# Binding a helix tip and a strand edge on an Asp23 family protein

An isoleucine near the start of a helix, just past a run of serines, marks this site on an Asp23 family protein from Anoxybacillus. Beside that helix runs a strand with backbone groups available for pairing.

The target sequence: MKGAIRLRRPNAAYSTLMTVAMMCLHERQEIVIDETTVDILLNEGFACTIIITAVMRTSSSIISMCEEMQERIAREIETMTPFKVKHVHIFVKRLIDHQEKNA

The starting binder, an 81-residue miniprotein: EGALLIVSLDRENGRRRLEVRISADMSEEEIRGARIILEEARRLREEGKLRFPLILREPDGKGSEEVQEVIEELKEIVRRQ

Here is the predicted structure of the unmutated complex.
């Protein structure tokens, strides 16, 4: 969704990369997908940069999950498309904890 | 902007950076989130699994006592590498 809104003209490469990135993010229960956005920068020579601004559910594995998602996204893009991924940036803007009980 | 943690991967070089952002006016929710991330970072360091730079971005102001505690914990983790 985010990618489609950003484009003044449809871009098949952008849409394809967005779809792959979003598929990877959807695999993770810890990602609050409705509050997470993806931006993609197309670089020269079939290169791209993936920028994720995420809201995540609280857990003890935030850093580890970011590392896993970066690797997963990069590999899937390079497997499914002719693009090479130069950078993957994840900005964790919030951790959500739905428990509101206090002592 | 307002991010608790920034994880940057340079795929070409295989290098990663972790930055924990602390601001003087962090909310209670943000402070709690930062402590959770720091606890994981400490565990990863102790297990030898945090093998790339962890960077502290210090706030311009002093912040609350809780913010100062978070900053000191992060400094300890950064220093031990």
């Amino acid at each position: 969704m985010k990618g489609a809104i950003r484009l003044r003209r449809p871009n098949a490469a952008y849409s394809t990369l967005m779809t792959v990135a979003m598929m990877c993010l959807h695999e993770r229960q810890e990602i609050v997908i409705d509050e997470t956005t993806v931006d993609i920068l197309l670089n020269e020579g079939f290169a791209c940069t993936i920028i994720i601004t995420a809201v995540m559910r609280t857990s003890s594995s935030i850093i580890s999950m970011c590392e896993e998602m970066q690797e997963r996204i990069a590999r899937e893009i390079e497997t499914m498309t002719p693009f090479k991924v130069k950078h993957v940036h994840i900005f964790v803007k919030r951790l959500i904890d739905h428990q509101e009980k206090n002592a | 902007e307002g991010a608790l943690l920034i994880v940057s991967l340079d795929r070409e070089n295989g290098r990663r950076r972790l930055e924990v952002r602390i601001s003087a006016d962090m909310s209670e929710e943000e402070i709690r989130g930062a402590r959770i991330i720091l606890e994981e970072a400490r565990r990863l360091r102790e297990e030898g699994k945090l093998r790339f730079p962890l960077i502290l971005r210090e706030p311009d102001g002093k912040g609350s006592e809780e913010v100062q505690e978070v900053i000191e914990e992060l400094k300890e983790i950064v220093r031990r590498q």

Every structure and outcome here was computed, and none was measured.

That isoleucine is target I63. In the starting model, the binder's first helix lay against it, while the binder's first strand paired with the target's backbone between K86 and V92. Each variant carried three binder mutations and was compared with the best design so far.

## 1. L4->E, I6->F, R11->A

In the first strand, L4 paired with target V92 and leaned on R94, while I6 touched target F91. Loop residue R11 formed salt bridges with target E71 and E78.

The variant was predicted to bind more weakly. F6 added contact with target H89, but E4 lost its backbone pairing and A11 lost the salt bridges. Those losses probably outweighed the gain.

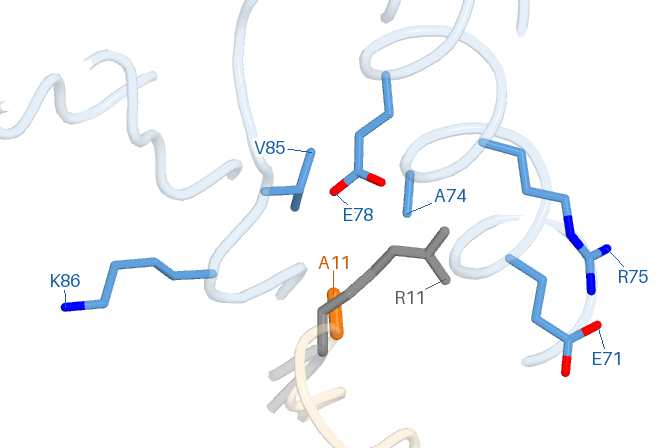
R11->A near target E71, E78 and K86, with the old side chain gray, the new one orange and target residues blue. Throughout, dashed lines are the polar contacts of just the one model drawn; the description keeps to bonds found in a majority of the models.

## 2. L5->D, E40->D, R43->D

Strand residue L5 paired with and packed against target V92. From the helix, E40 hydrogen-bonded to target S64 and the backbone of I62 through S64, and R43 to the backbone of target S60.

Weaker binding was predicted. D5 lost the pairing, D43 had no steady partner, and D40 still reached target I62 and I63 but missed S64. Aspartate is short and a poor strand former, which may explain the damage in both regions.

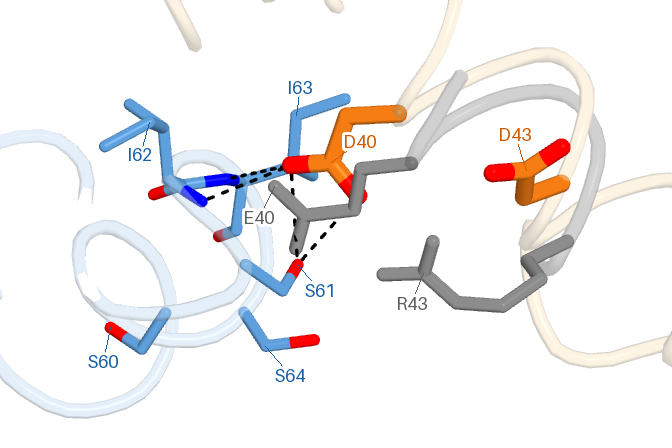
E40->D and R43->D beside target S60 through S64.

## 3. V7->A, L18->F, E40->V

V7 packed against target C66 and Q70, and L18, in the second strand, against target I63. E40 capped the target helix, accepting hydrogen bonds from its exposed backbone NH groups.

This combination was also predicted to bind more weakly. A7 stopped packing against Q70, while F18 stayed on I63. Valine's side chain cannot hydrogen-bond, so the missing cap was a likely cost.

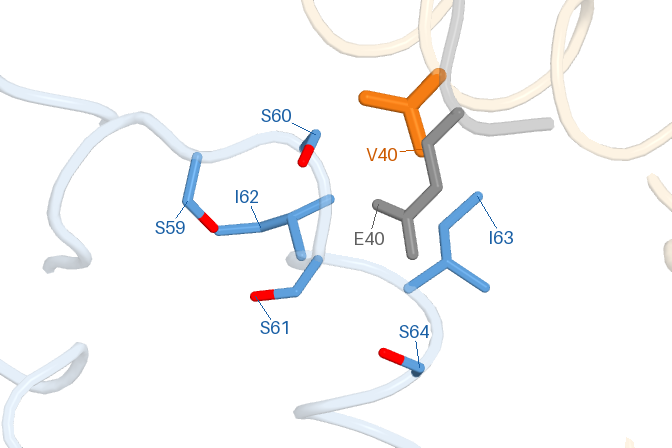
E40->V beside target S60, I62, I63 and S64.

## 4. L4->R, L9->F, E40->K

L4 rested on target R94, strand residue L9 on target Q70 and V88, and E40 on the helix tip.

Predicted binding was far weaker. R4 and F9 kept their backbone pairing but stopped packing against R94 and V88, respectively. K40 touched only target S60. A helix's first turn carries partial positive charge, so lysine was probably a poor match.

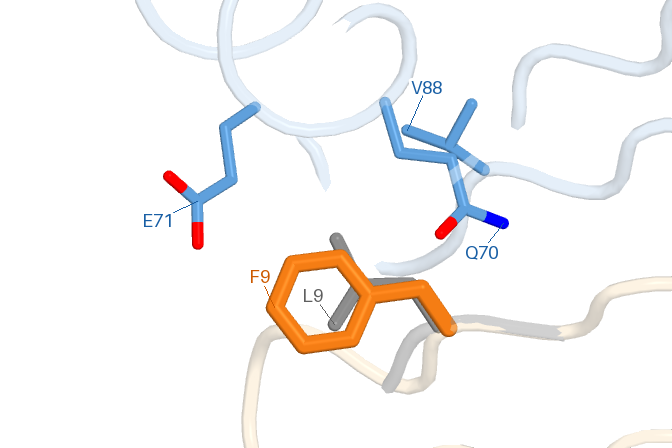
L9->F among target Q70, E71 and V88.

## 5. L5->F, L9->T, E40->S

L5 lay against target V92, L9 against target Q70 and V88, and E40 across target S60 through S64.

The model predicted much weaker binding. F5 reached target C66, but T9 no longer packed against V88, and S40 hydrogen-bonded only to the S60 backbone. Serine was probably too short to take over the cap.

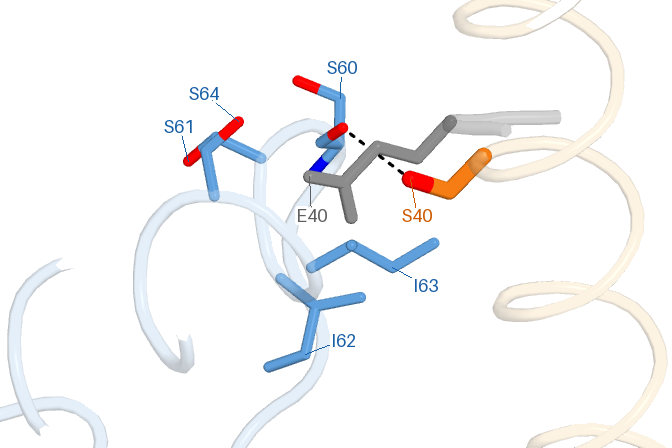
E40->S beside target S60 through S64.

## 6. I6->V, S23->R, I36->V

I6 touched target F91, and helix residue I36 touched target T58 and L95. S23, in a loop, had no steady partner on the target.

This variant was predicted to bind more tightly and became the best design so far, carrying all three mutations forward. Both valines kept the same partners, and R23 stayed off the target. The contacts did not explain the gain.

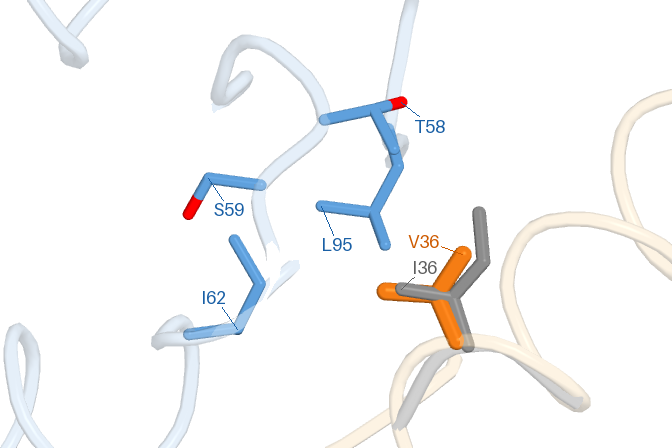
I36->V near target T58 and L95.

## 7. A3->F, L4->V, R21->L

Loop residue A3 packed against target F91, which R21 only grazed from the second strand. L4 paired with target V92.

The prediction was for weaker binding. Yet F3 spread across target F91, V92 and K93, and V4 added packing on V92, while L21 had no steady contact. The extra packing brought no net benefit, for reasons the contacts left unclear.

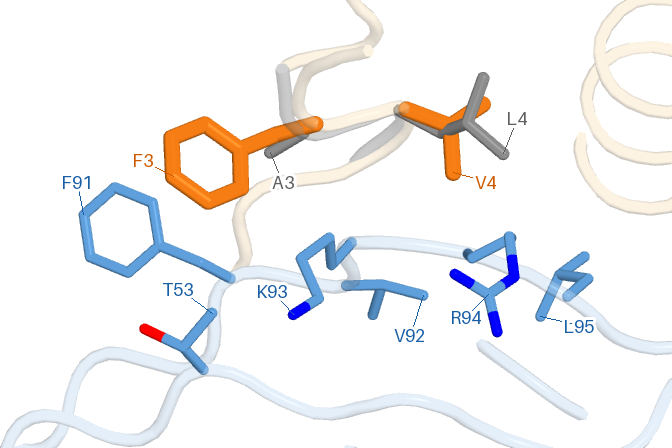
A3->F and L4->V along target F91 through L95.

## 8. L4->I, L18->R, E29->Y

L4 paired with target V92, L18 touched target I63, and helix residue E29 formed a salt bridge with target R94.

Predicted binding was about the same, and the mutations were not kept. I4 added packing on V92, and Y29 traded R94 for target I96 and the D97 backbone. R18 bridged to target E67, which binder R16 and F52 let go. These exchanges may have canceled out.

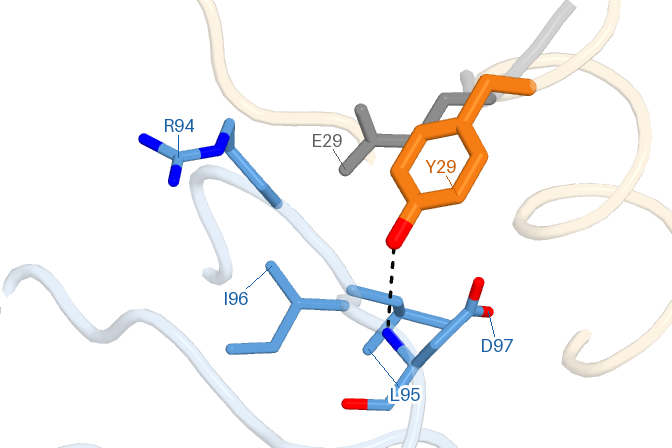
E29->Y near target R94, I96 and D97.

## 9. G2->N, A3->V, P53->L

G2 brushed target K93 and A3 touched target F91. P53, in the third strand, made no steady target contact.

Tighter binding was predicted, making this the best design so far, with all three mutations retained. The new residues gained no partners themselves. Elsewhere, R11 gained a hydrogen bond to the target V85 backbone and R51 a salt bridge with target E67, while R16 lost contacts with E67 and Q70. Replacing proline may have steadied the binder's sheet, though no variant tested that alone.

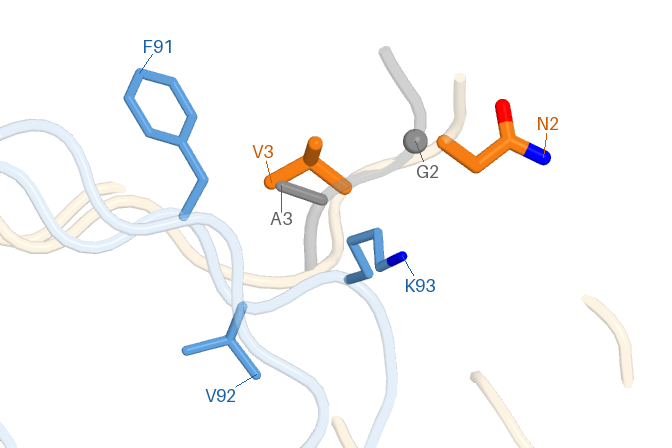
A3->V and G2->N near target F91, V92 and K93.

## 10. E1->D, N13->R, L18->I

At the binder's N-terminus, E1 formed a salt bridge with target K93. Loop residue N13 had no steady partner, and L18 touched target I63.

The variant was predicted to bind more weakly. I18 stayed on I63, but neither D1 nor R13 engaged the target. Losing the K93 bridge, along with R51's bridge to target E67, may have been responsible.

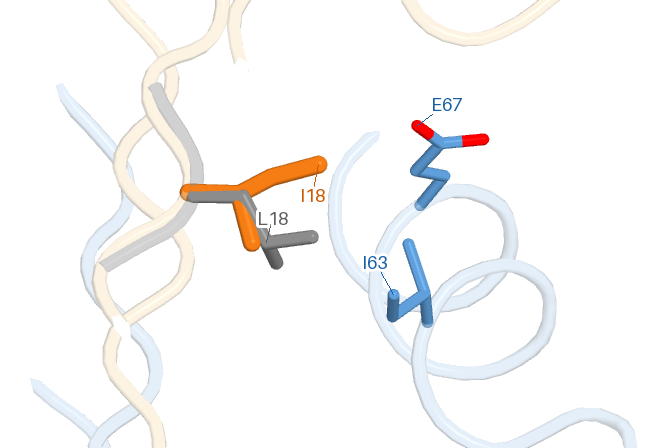
L18->I near target I63 and E67.

## 11. R11->L, L18->Q, E40->L

R11 held target E78, V85 and K86, L18 lay against target I63, and E40 capped the helix.

Binding was predicted to be far weaker, and the model could not place the binder reliably. Leucine can supply neither a salt bridge nor a side-chain cap, so two separate anchors were probably lost together.

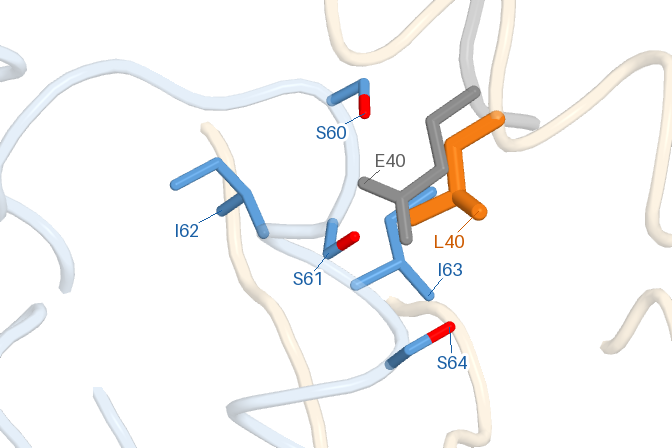
E40->L beside target S60 through S64, with the variant laid onto the earlier design's pose.

## 12. L9->M, I37->M, R51->E

L9 packed against target Q70, and helix residue I37 against target I63 and L95. Loop residue R51 bridged to target E67.

Here the model predicted weaker binding. M9 added target E71 and V88, but M37 lost L95, and binder E29 lost its bridge to target R94. E51 remained against E67, probably turning an attraction into a repulsion.

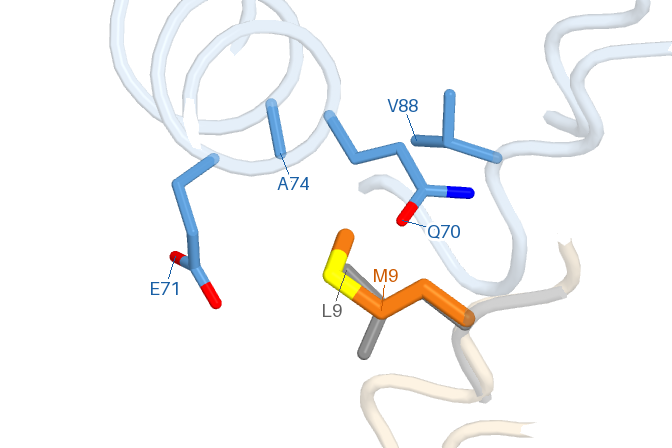
L9->M among target Q70, E71, A74 and V88.

## 13. V7->K, L9->S, I37->Y

V7 touched target C66, L9 touched target Q70, and I37 touched target I63 and L95.

Far weaker binding was predicted, with no trustworthy arrangement of the complex. A charge, a small polar group and a bulky ring had replaced three aliphatic side chains, plausibly disrupting the interface's hydrophobic center.

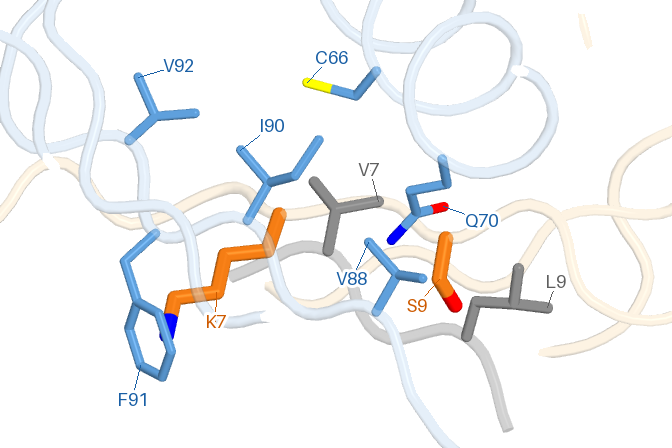
V7->K and L9->S near target C66, Q70, V88 and I90, with the variant laid onto the earlier design's pose.

## 14. L18->V, E29->S, R43->Q

L18 packed against target I63, E29 bridged to target R94, and R43 hydrogen-bonded to the target S60 backbone.

Predicted binding hardly changed, and the mutations were set aside. V18 still reached I63, but S29 only skimmed target L95 and Q43 had no steady partner. The two lost polar contacts were apparently dispensable, perhaps because water competes for such peripheral sites.

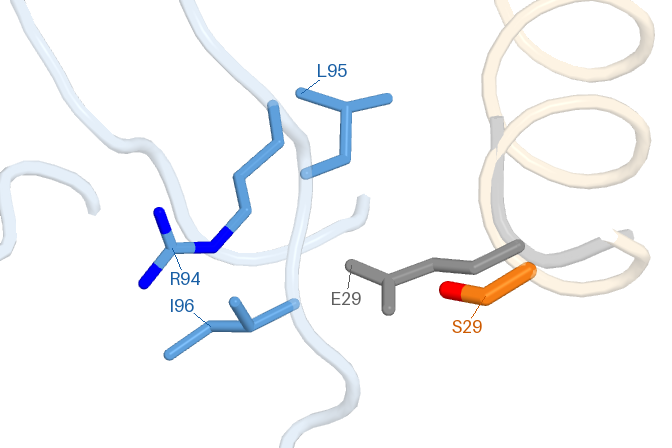
E29->S near target R94, L95 and I96.

## 15. S8->T, E29->I, E40->T

Strand residue S8 hydrogen-bonded to target H89, E29 bridged to target R94, and E40 capped the helix.

This design was predicted to bind much more weakly. T8 merely packed against H89, I29 lost the bridge, and T40 kept only packing on target I63. Since variant 14 tolerated losing that bridge, the cap was the likelier culprit, though T8 may have contributed.

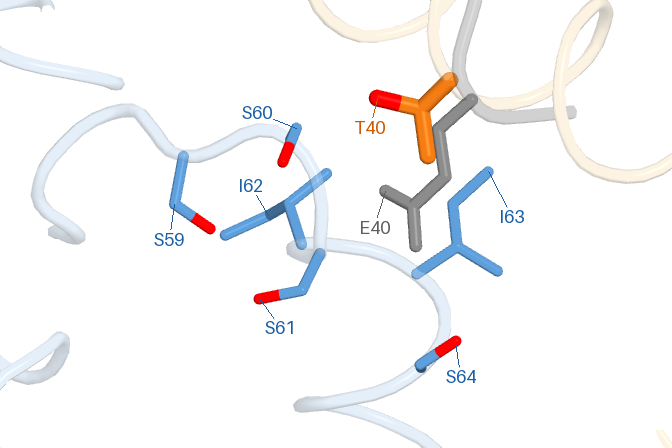
E40->T beside target S60 through S64.

## 16. L4->F, E12->F, L44->H

L4 paired with target V92 and touched L95. Loop residue E12 rested on target K86, and helix residue L44 on target I63.

The computed result was weaker binding. F4 spread along target V92 through L95, and F12 stayed on K86. H44 exchanged packing on I63 for a hydrogen bond to target S64, possibly a poor trade beside a hydrophobic patch.

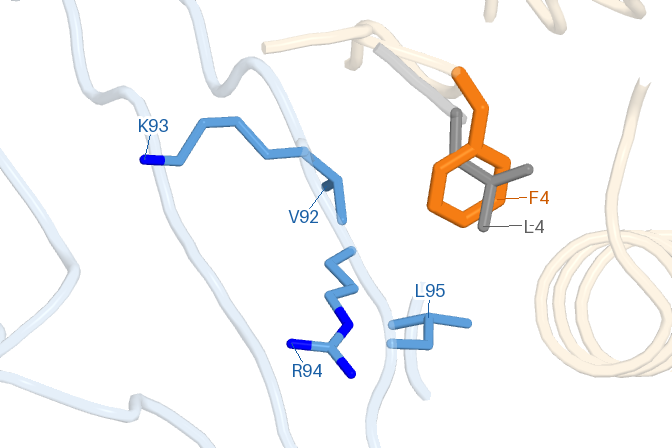
L4->F along target V92, K93, R94 and L95.

## 17. L5->F, S8->A, E40->Y

L5 packed against target V92, S8 hydrogen-bonded to target H89, and E40 bound the helix tip.

The variant was predicted to bind more weakly. F5 added target I63 and L95, but A8 lost its hydrogen bond. Y40 bonded to target S64 without capping the backbone. Binder I37 lost L95 and L44 lost I63, suggesting that the rings disturbed neighboring packing.

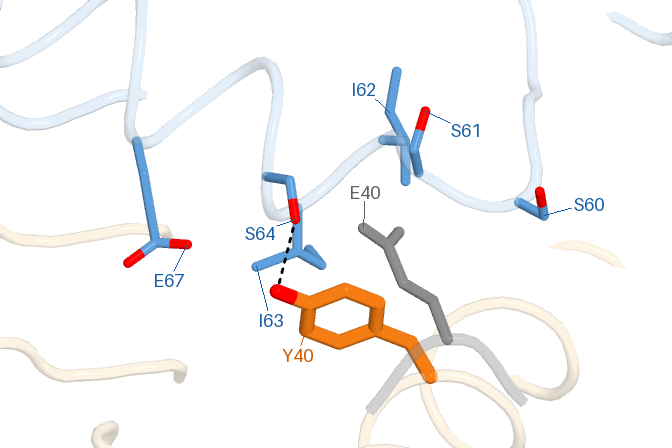
E40->Y near target I62, I63, S64 and E67.

## What the predictions favor

The best design overall was variant 9, carrying G2->N, A3->V, I6->V, S23->R, I36->V and P53->L. It was predicted to bind far more tightly than the start, with a confidently modelled interface.

Its sequence: ENVLLVVSLDRENGRRRLEVRIRADMSEEEIRGARVILEEARRLREEGKLRFLLILREPDGKGSEEVQEVIEELKEIVRRQ

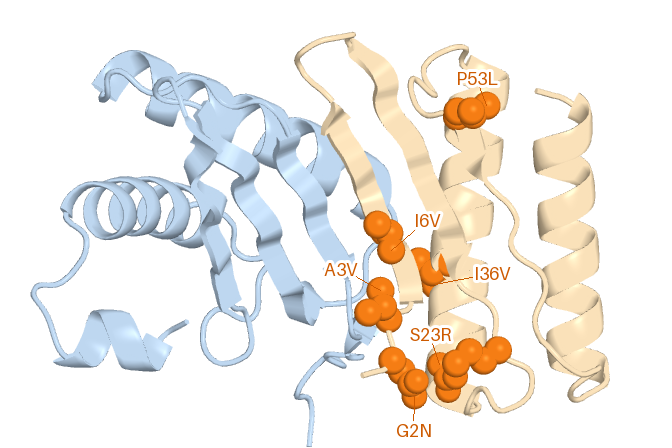
The final complex, with the target pale blue, the binder pale orange and side chains that differ from the start as orange spheres.

Because mutations came in groups, the lessons for single positions are inferences. The clearest preference is for glutamate at binder position 40, capping the target helix at I62 through S64. Every variant that replaced it was predicted to bind more weakly.

The predictions also favor an unbroken strand pairing with target V88, I90 and V92. They prefer aliphatic side chains at binder positions 5, 7 and 9 against target V92, C66 and Q70, and at 37 and 44 around target I63. Valine suits positions 3 and 6 beside target F91, and serine at 8 supplies a hydrogen bond to target H89.

At the rim, they favor arginine at binder 11 and 51 facing target E78 and E67, and glutamate at binder 1 facing target K93. Binder positions 18, 29 and 43 appear more forgiving. The changes to avoid are charges at binder positions 4, 5 and 7, an acid facing target E67, and aromatic rings added simply for more contact.